Client: My target is a bacterial transferase, possibly just one domain of it: MRITKPLIPLLKKQLENNFLLGSEESKLIDEVLDSVLQRVDQCFRRCKNKYYYQGGEVVFNPYHLGQYSVFLYFLSNMVWKRFGTGLADKIYCLNRMISSCDLFYQVELPEVFYMEHPVGSVIGRGKIGNFFCFQQNCTVGGNKGIYPTLGNGVWLFAGATVIGNSKIGNNVFVSAHSYVKDEIIPDNTIVFGKSPNLILKQKEPSWFESRSAFILD

The starting design is an 89-residue minibinder: HHRFVMADFQKMMQEILNNDKLDDAQALELLASEAVAAADADDANGLGGSEESRQLRREIIRLFEEMMEMFGLTDEEKARVRAILELLR

Structure prediction before any mutation:
């Protein structure tokens, strides 16, 4: 991994500027940093985007907010698991403030995910499979305490919503501005429209693989 | 005979989009022509002026724009579909 800008001075200055960051909390960041960067490396190396992975090397630019936001999510999730909510809250709030994307640290995002212009997106609780992609103004969330399940290779296009008791299969593209509530979507499907009047178009697995944002094995 | 509603369009979409003899661009052109035919039938029966009918037509146009982008239609293919969709206005 090549980090193109000073990461830790940037992060700590941002946290200190917006929150009361104690010296002990600053040390906790240093303690988990290598583990967080390993997660970033494993995520970005699966992205087709040349600004993430090029020439067999992950490129991490902290000034690229899509990349930096992924780093902040992994940091907040790791900090929460090891040290609890105090510092994790500050990292989550920083990420939400600078990216306008809601990636709460208790939500288990998959090991590999990619965000394309994620402004205004809220990715809430649920089970979300690997190779997850989403764009701006997307919503994943619960309804009456029931949360969706998304398979591997799901892509939420701009303004797509998946809520409630929805069971989304593998290789599913949820088209822009689609509204999916309490639906079962089979594997290898393009979704259009709004519940309960969804339109489902089946495609071969290769159609999704060729259009994936990810390097698939 | 009744007013054209979203459920009717949904059936039309499922049948035409899943016709194996049509590529995506051909399917969208046919679907646009069928939607216009249904709207023309409503207009001929005095049903096309309602707010419900106007809302349906706006939603249909929005769905076509999403489908054209998802399927990766060329600018020329999009222009042909859009020309047909102008008849829904």
């Amino acid at each position: 991994m090549r980090i193109t800008k000073p990461l830790i001075p940037l992060l700590k200055k941002q946290l200190e500027n917006n929150f009361l960051l104690g010296s002990e909390e600053s040390k906790l960041i240093d303690e988990v940093l290598d583990s967080v960067l390993q997660r970033v490396d494993q995520c970005f190396r699966r992205c087709k985007n040349k600004y993430y992975y090029q020439g067999g090397e992950v490129v991490f630019n902290p000034y690229h907010l899509g990349q930096y936001s992924v780093f902040l999510y992994f940091l907040s999730n790791m900090v929460w698991k090891r040290f609890g909510t105090g510092l994790a809250d500050k990292i989550y709030c920083l990420n939400r403030m600078i990216s306008s994307c809601d990636l709460f640290y208790q939500v288990e995002l998959p090991e590999v995910f990619y965000m394309e212009h994620p402004v205004g997106s809220v990715i809430g609780r649920g089970k979300i499979g690997n190779f997850f992609c989403f764009q701006q103004n997307c919503t994943v969330g619960g309804n009456k305490g029931i949360y969706p399940t998304l398979g591997n290779g799901v892509w939420l296009f701009a303004g797509a919503t998946v809520i409630g008791n929805s069971k989304i299969g593998n290789n599913v593209f949820v088209s822009a501005h689609s509204y999916v509530k309490d639906e079962i979507i089979p594997d290898n499907t393009i979704v259009f429209g709004k519940s309960p009047n969804l339109i489902l178009k089946q495609k071969e697995p290769s159609w999704f693989e060729s259009r994936s944002a990810f390097i698939l094995d | 005979h009744h007013r054209f509603v979203m459920a009717d369009f949904q059936k039309m979409m499922q049948e035409i989009l899943n016709n194996d003899k049509l590529d995506d661009a051909q399917a969208l052109e046919l679907l646009a022509s069928e939607a216009v035919a249904a709207a023309d039938a409503d207009d001929a029966n005095g049903l096309g002026g309602s707010e419900e009918s106007r809302q349906l037509r706006r939603e249909i146009i929005r769905l076509f724009e999403e489908m054209m982008e998802m399927f990766g239609l060329t600018d020329e293919e999009k222009a042909r579909v859009r020309a047909i969709l102008e008849l829904l206005r």

How does it sit on the target?

Consultant: The structures and binding effects are all computed rather than measured, and may be mistaken. Residues numbered above 150 here are the target's, and the others are the binder's.

Helix 1 lies along the target from Asn197 to Lys201. Met6 and Gln10 touch Asn197, while Gln10, Met13 and Gln14 gather around Ile199. Gln10 and Gln14 also hydrogen-bond to the target's backbone, and Leu17's backbone bonds to Lys201. Helix 2 supplies a salt bridge. Helix 3 sets Met67, Met70 and Phe71 against a largely hydrophobic patch around Phe192.

Client: That salt bridge joins the binder's Asp24 to the target's Lys203. Does Asp24→Gln make it a weaker binder?

Consultant: Yes, it is predicted to be weaker. Gln24 still hydrogen-bonds to Lys203, but a neutral amide probably holds the lysine less firmly than a carboxylate does.

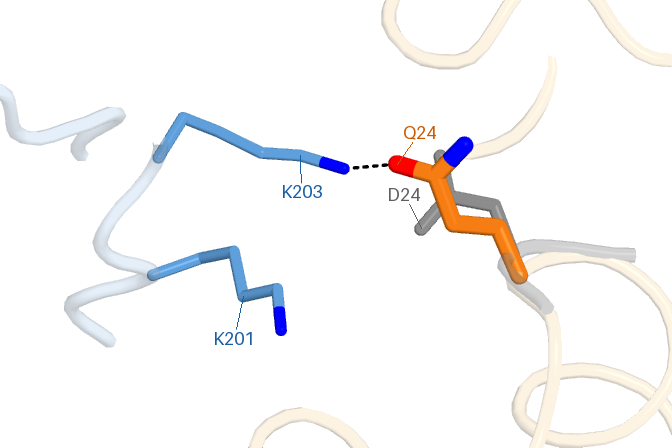
Asp24→Gln beside the target's Lys201 and Lys203, with the old side chain gray, the new one orange and target residues blue. Dashes in these pictures mark polar contacts in a single prediction; the text counts only contacts that most of the models share.

Client: Phe71 rests against the target's Ile190, Phe192, Lys201 and Lys203. I'm thinking about Phe71→Glu together with Asp24→Leu at the salt bridge. Worth it?

Consultant: Probably not; binding is predicted to fall steeply. The variant has no reliable placement on the target, so its contacts are unknown. Removing a salt bridge and putting a charge against hydrophobic residues could both hurt.

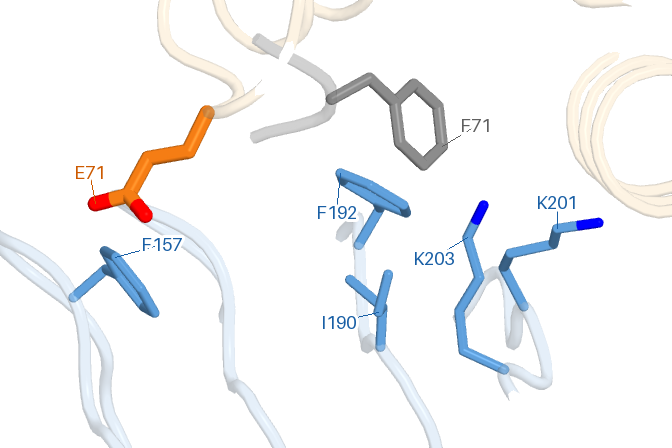
Phe71→Glu, overlaid on the earlier design's pose, near the target's Ile190, Phe192, Lys201 and Lys203.

Client: Gln14 touches Ile199 and hydrogen-bonds to the backbone of Leu200. How does Gln14→Met alter the interaction?

Consultant: The predicted interaction is greatly diminished, and how the binder docks becomes uncertain. Methionine is similar in length but lacks the amide, which suggests that hydrogen bonding to the target's backbone matters here.

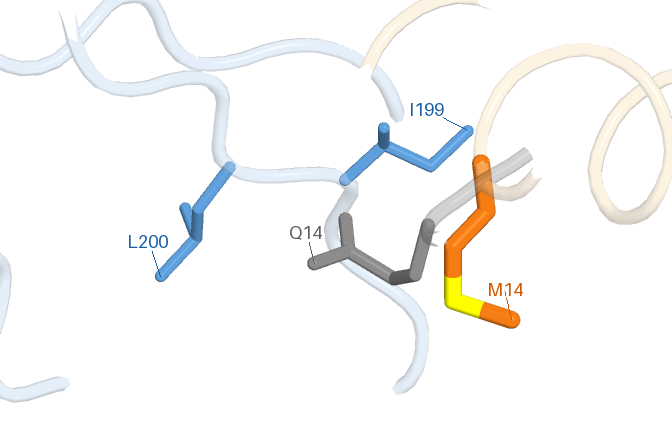
Gln14→Met beside the target's Ile199 and Leu200.

Client: Met13 also leans on Ile199. What is the impact of Met13→Gln combined with Gln14→Met?

Consultant: Computed binding strength drops far below the starting design's, again without a trustworthy pose. An amide at position 13 apparently cannot replace the one at 14. Since Gln14→Met is so damaging alone, the effect of Gln13 is unclear.

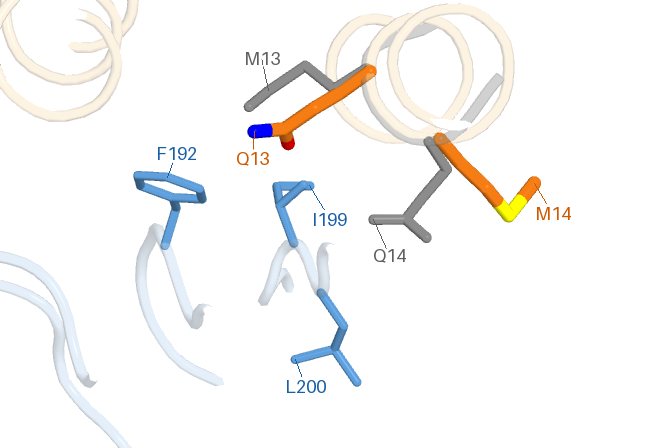
Met13→Gln and Gln14→Met, overlaid on the earlier design's pose, with the target's Phe192, Ile199 and Leu200.

Client: On helix 3, Glu66 sits against the target's Ala176. Does Glu66→Ile weaken binding?

Consultant: No, binding is predicted to be much stronger, and this becomes the best design so far. Ile66 touches Phe192 as well as Ala176. A branched hydrocarbon likely suits this hydrophobic surface better than a carboxylate, which is costly to shield from water. The gain comes even though Met6 and Gln10 leave Asn197 and Gln10 loses its bond to Leu198.

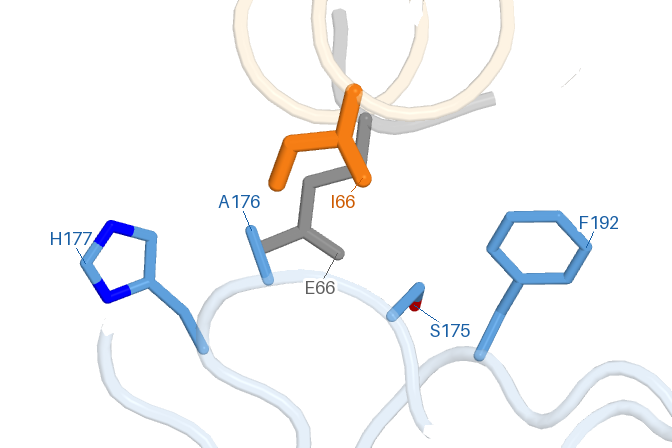
Glu66→Ile with the target's Ser175, Ala176, His177 and Phe192.

Client: With Ile66 carried forward, Phe71 contacts Ile190, Phe192 and Lys203. Is Phe71→Asp worth making?

Consultant: Probably not; binding is expected to fall. Asp71 forms a salt bridge with Lys201, and several helix 1 contacts shift, but the ring's packing is gone. The new charge pair seems too little to repay that loss.

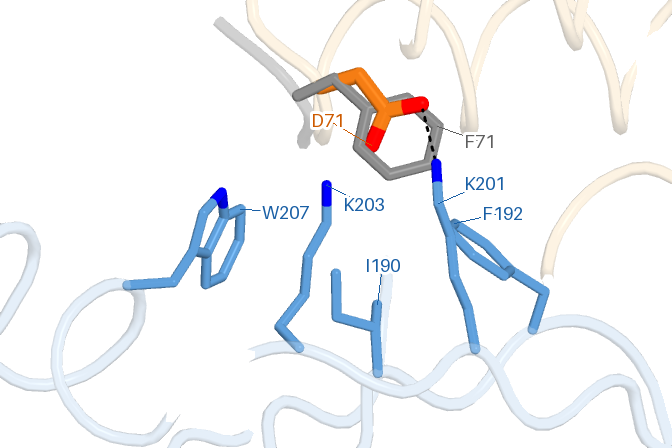
Phe71→Asp among the target's Ile190, Phe192, Lys201, Lys203 and Trp207.

Client: Back to Gln14, with its Ile199 contact and its bond to Leu200. Tell me how Gln14→Asn changes the interaction.

Consultant: It leaves the modelled interaction about the same, so the swap is not kept. Asn14 gives up Ile199 but still bonds to Leu200's backbone, while Met6 and Gln10 recover their lost contacts. The amide appears to matter more than side-chain length.

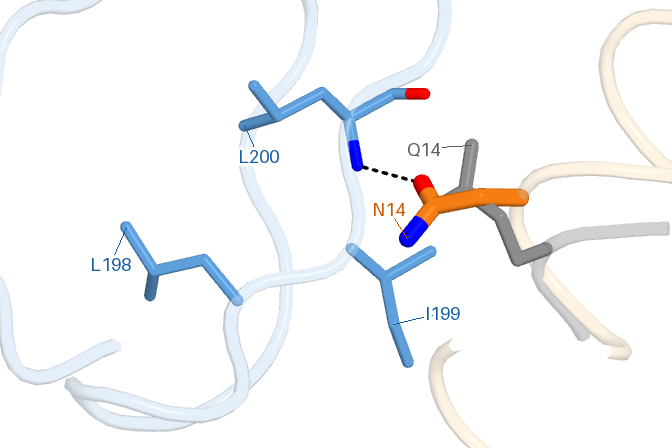
Gln14→Asn alongside the target's Leu198, Ile199 and Leu200.

Client: Met70 nestles among Phe157, Phe173, Ser175, Ile190 and Phe192, and Met13 touches Ile199. What do Met13→Phe and Met70→Ile together do to binding strength?

Consultant: Predicted binding strength decreases. Both new residues keep the same partners, and a few contacts appear elsewhere, so the contacts don't explain it. A bulky ring at 13 or a branched chain at 70 may fit less well, but neither can be singled out.

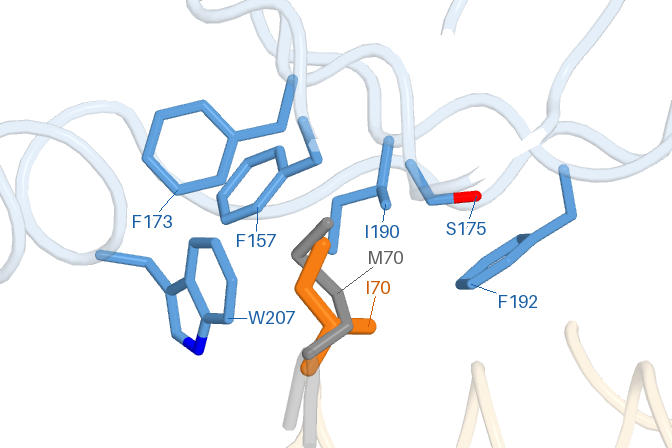
Met70→Ile amid the target's Phe157, Phe173, Ser175, Ile190, Phe192 and Trp207.

Client: Met13 and Gln14 both touch Ile199, and Gln14 bonds to Leu200. Does Met13→Ala with Gln14→Asn make a weaker binder?

Consultant: No, a stronger one is predicted, and both swaps join Ile66 in the best design so far. Ala13 still touches Ile199, and Asn14 bonds to the backbones of both Leu198 and Leu200. Phe9 now reaches Ile199, and Met6 and Gln10 meet Asn197. Asn14 alone makes little difference, so the gain seems to need Ala13, whose small size may let the helix settle closer.

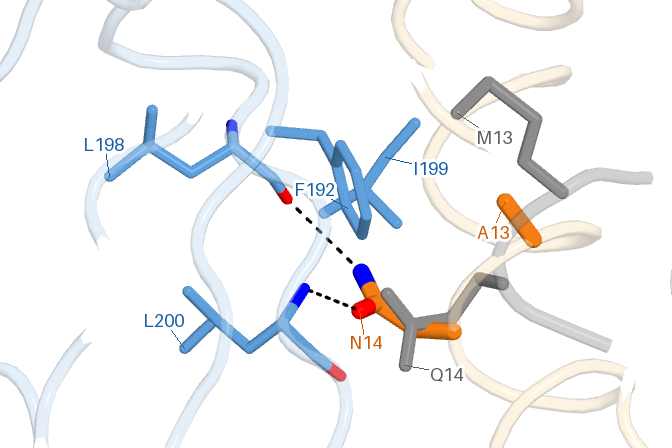
Met13→Ala and Gln14→Asn with the target's Phe192, Leu198, Ile199 and Leu200.

Client: In that design, Phe71 lies against Ile190, Phe192, Lys201 and Lys203, while Gln55, on the same helix, has no lasting target contact. Would Gln55→Arg plus Phe71→Leu be worthwhile?

Consultant: Not for binding; little change is expected, and neither is kept. Arg55 has no steady partner either, and Leu71 only grazes Ile190, Phe192 and Lys203. Leucine's hydrophobic character, perhaps helped by a new salt bridge from Asp24 to Lys201, may make the looser fit tolerable.

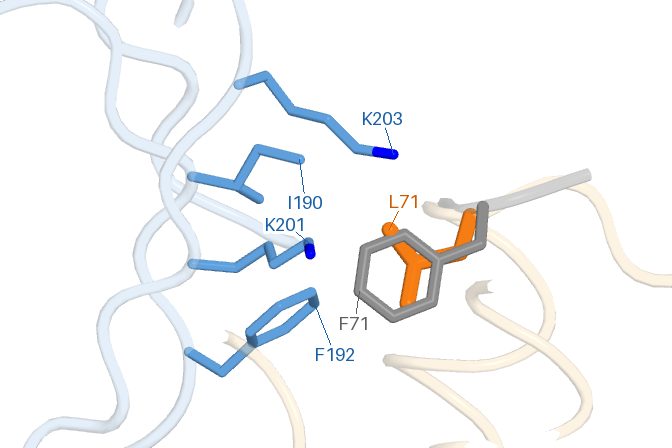
Phe71→Leu facing the target's Ile190, Phe192, Lys201 and Lys203.

Client: Asn18, on helix 1, bonds to the backbones of Leu200 and Gln202 and touches Lys201. How does Asn18→Glu, with Phe71→Ser at the hydrophobic patch, alter the interaction?

Consultant: The predicted interaction is diminished. Neither new residue holds a steady contact, and Met70 loses Phe173, although Asp24 gains a bridge to Lys201. Serine is probably too small and polar for the patch, but Glu18 may share the blame.

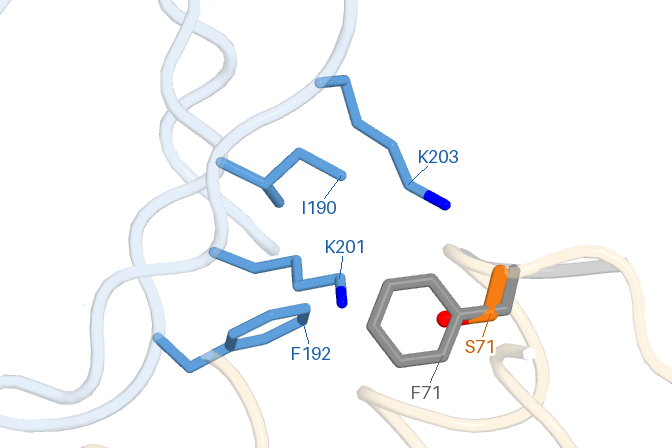
Phe71→Ser near the target's Ile190, Phe192, Lys201 and Lys203.

Client: Glu59, on helix 3, just brushes the target's Lys194. What is the impact of Glu59→Arg along with Phe71→Tyr at the patch?

Consultant: Computed binding strength decreases. Arg59 finds no stable partner, and Tyr71 keeps Ile190, Phe192 and Lys201 but loses Lys203. The added hydroxyl may be awkward there, or Lys194 may repel the arginine; this variant cannot separate the two.

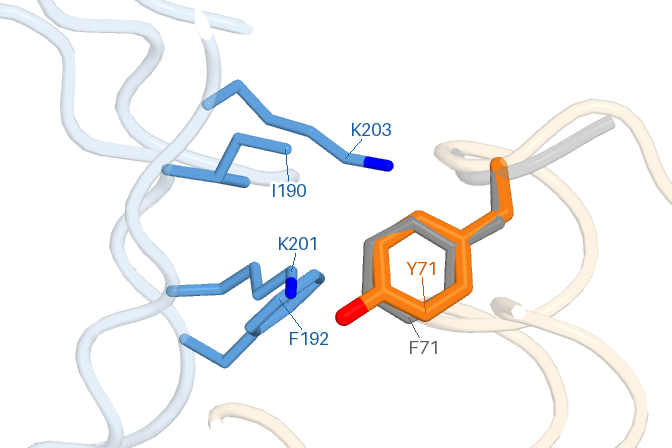
Phe71→Tyr with the target's Ile190, Phe192, Lys201 and Lys203.

Client: Asn14 bonds to Leu198 and Leu200, and Met70 contacts Phe157, Phe173, Ser175, Ile190, Phe192 and Trp207. Do Asn14→Arg and Met70→Val weaken binding?

Consultant: Yes, the prediction is far weaker binding. Arg14 keeps only the backbone bond to Leu198, and Val70 reaches only Ile190, Phe192 and Trp207. Valine looks too short to fill the site, and the missing Leu200 bond may add to the damage.

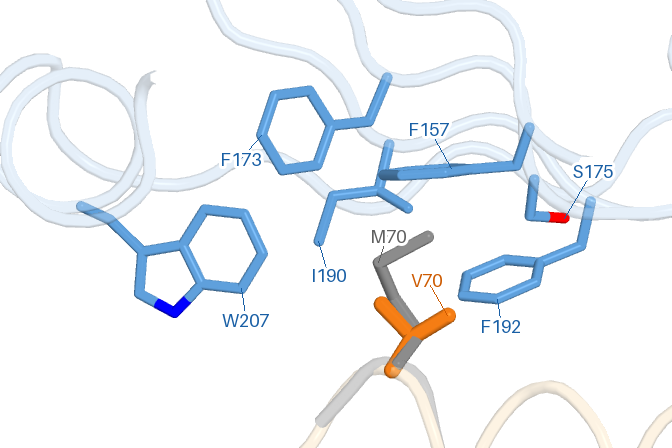
Met70→Val among the target's Phe157, Phe173, Ser175, Ile190, Phe192 and Trp207.

Client: Phe9, on helix 1, rests on Ile199. I'm considering Phe9→Tyr. Worth it?

Consultant: Not for binding; no real change is expected, so Phe9 stays. Tyr9 meets Ile199 too, though Gln10 slips off that residue. The ring presumably does the same job with or without a hydroxyl.

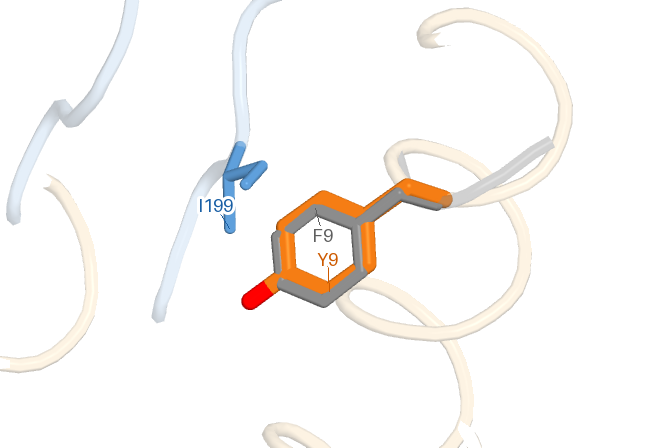
Phe9→Tyr next to the target's Ile199.

Client: Given Asn18's backbone bonds to Leu200 and Gln202 and its contact with Lys201, how does Asn18→Gly affect the interaction?

Consultant: The modelled interaction is essentially unaltered, and the swap is not carried forward. Gly18 makes no lasting contact, so Asn18's bonds may bring little net benefit, perhaps because water can replace them.

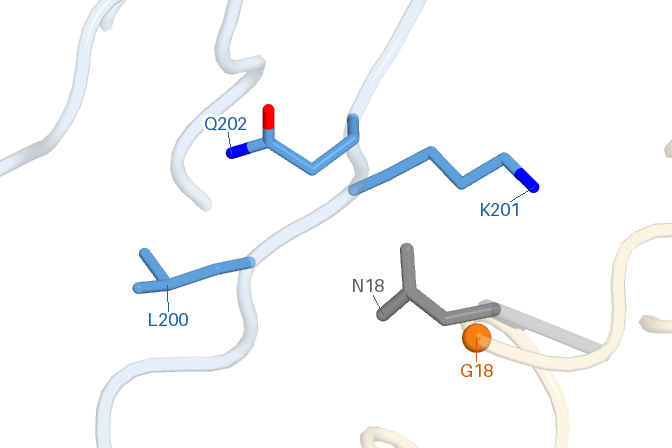
Asn18→Gly beside the target's Leu200, Lys201 and Gln202.

Client: Take those same residues, Phe9 on Ile199 and Asn18 along Leu200 to Gln202. What do Phe9→Tyr and Asn18→Thr do to binding strength?

Consultant: It is predicted to decrease. Tyr9 stays on Ile199, Thr18 has no steady partner, and the binder's Arg62 picks up His177. Glycine loses the same contacts at 18 without penalty, so their loss doesn't explain this. As Tyr9 is tolerated alone, threonine's branched shape may sit poorly in the helix, or the swaps may combine badly.

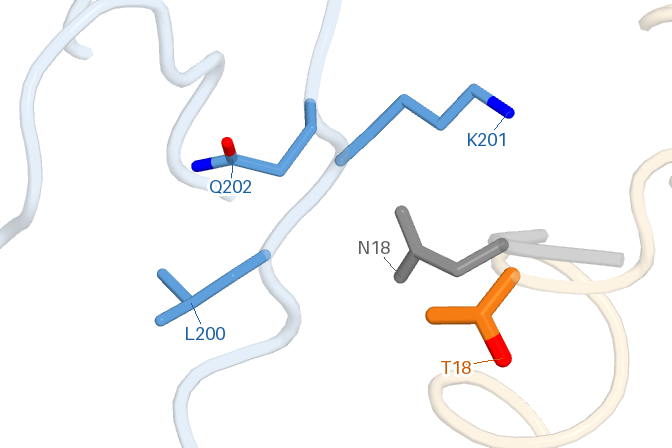
Asn18→Thr beside the target's Leu200, Lys201 and Gln202.

Client: Glu59 makes only glancing contact with Lys194. Does Glu59→Phe make a weaker binder?

Consultant: No, predicted binding is about unchanged, and Glu59 stays. Phe59 merely skims Gly193 and Lys194, while Gln10's contacts shift and Asn14 loses its Leu198 bond. The position is probably too peripheral for a ring to bury much surface.

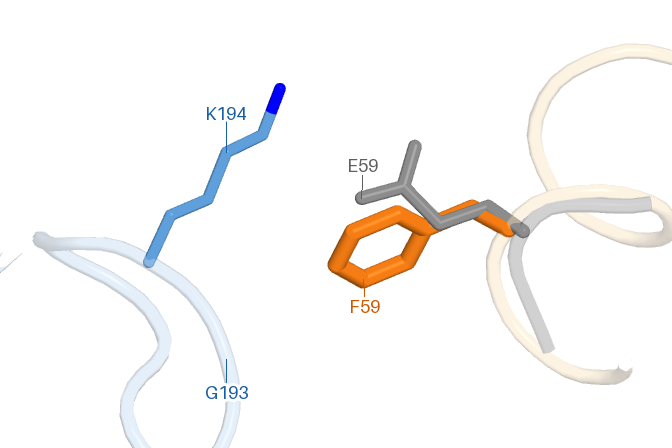
Glu59→Phe near the target's Gly193 and Lys194.

Client: Which design is best overall?

Consultant: The one carrying Met13→Ala, Gln14→Asn and Glu66→Ile: HHRFVMADFQKMANEILNNDKLDDAQALELLASEAVAAADADDANGLGGSEESRQLRREIIRLFEIMMEMFGLTDEEKARVRAILELLR

It is predicted to bind far better than the starting design, and its interface is modelled with confidence.

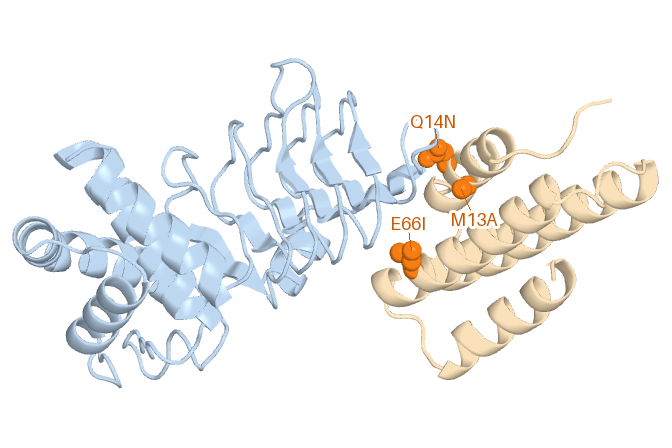
The whole final complex, with the target pale blue, the binder pale orange and the side chains that differ from the start as orange spheres.

Client: So what does this target want from a binder?

Consultant: The predictions favor hydrophobic side chains from helix 3 around the target's Phe192: isoleucine at 66 beside Met67, the long, flexible Met70 reaching into the aromatic cluster, and phenylalanine at 71, where leucine also seems tolerable.

On helix 1, they favor an amide at 14 that bonds to Leu200's backbone, best as asparagine next to a small alanine at 13. On helix 2, they favor a negative charge at 24 facing Lys203. Positions 9, 18 and 59 allow some freedom, accepting tyrosine, glycine and phenylalanine respectively.

They argue against methionine at 14, neutralizing Asp24, and an acidic side chain at 66 or 71. Branched replacements for Met70, serine or tyrosine at 71, and threonine at 18 also look best avoided, though that evidence comes only from paired swaps.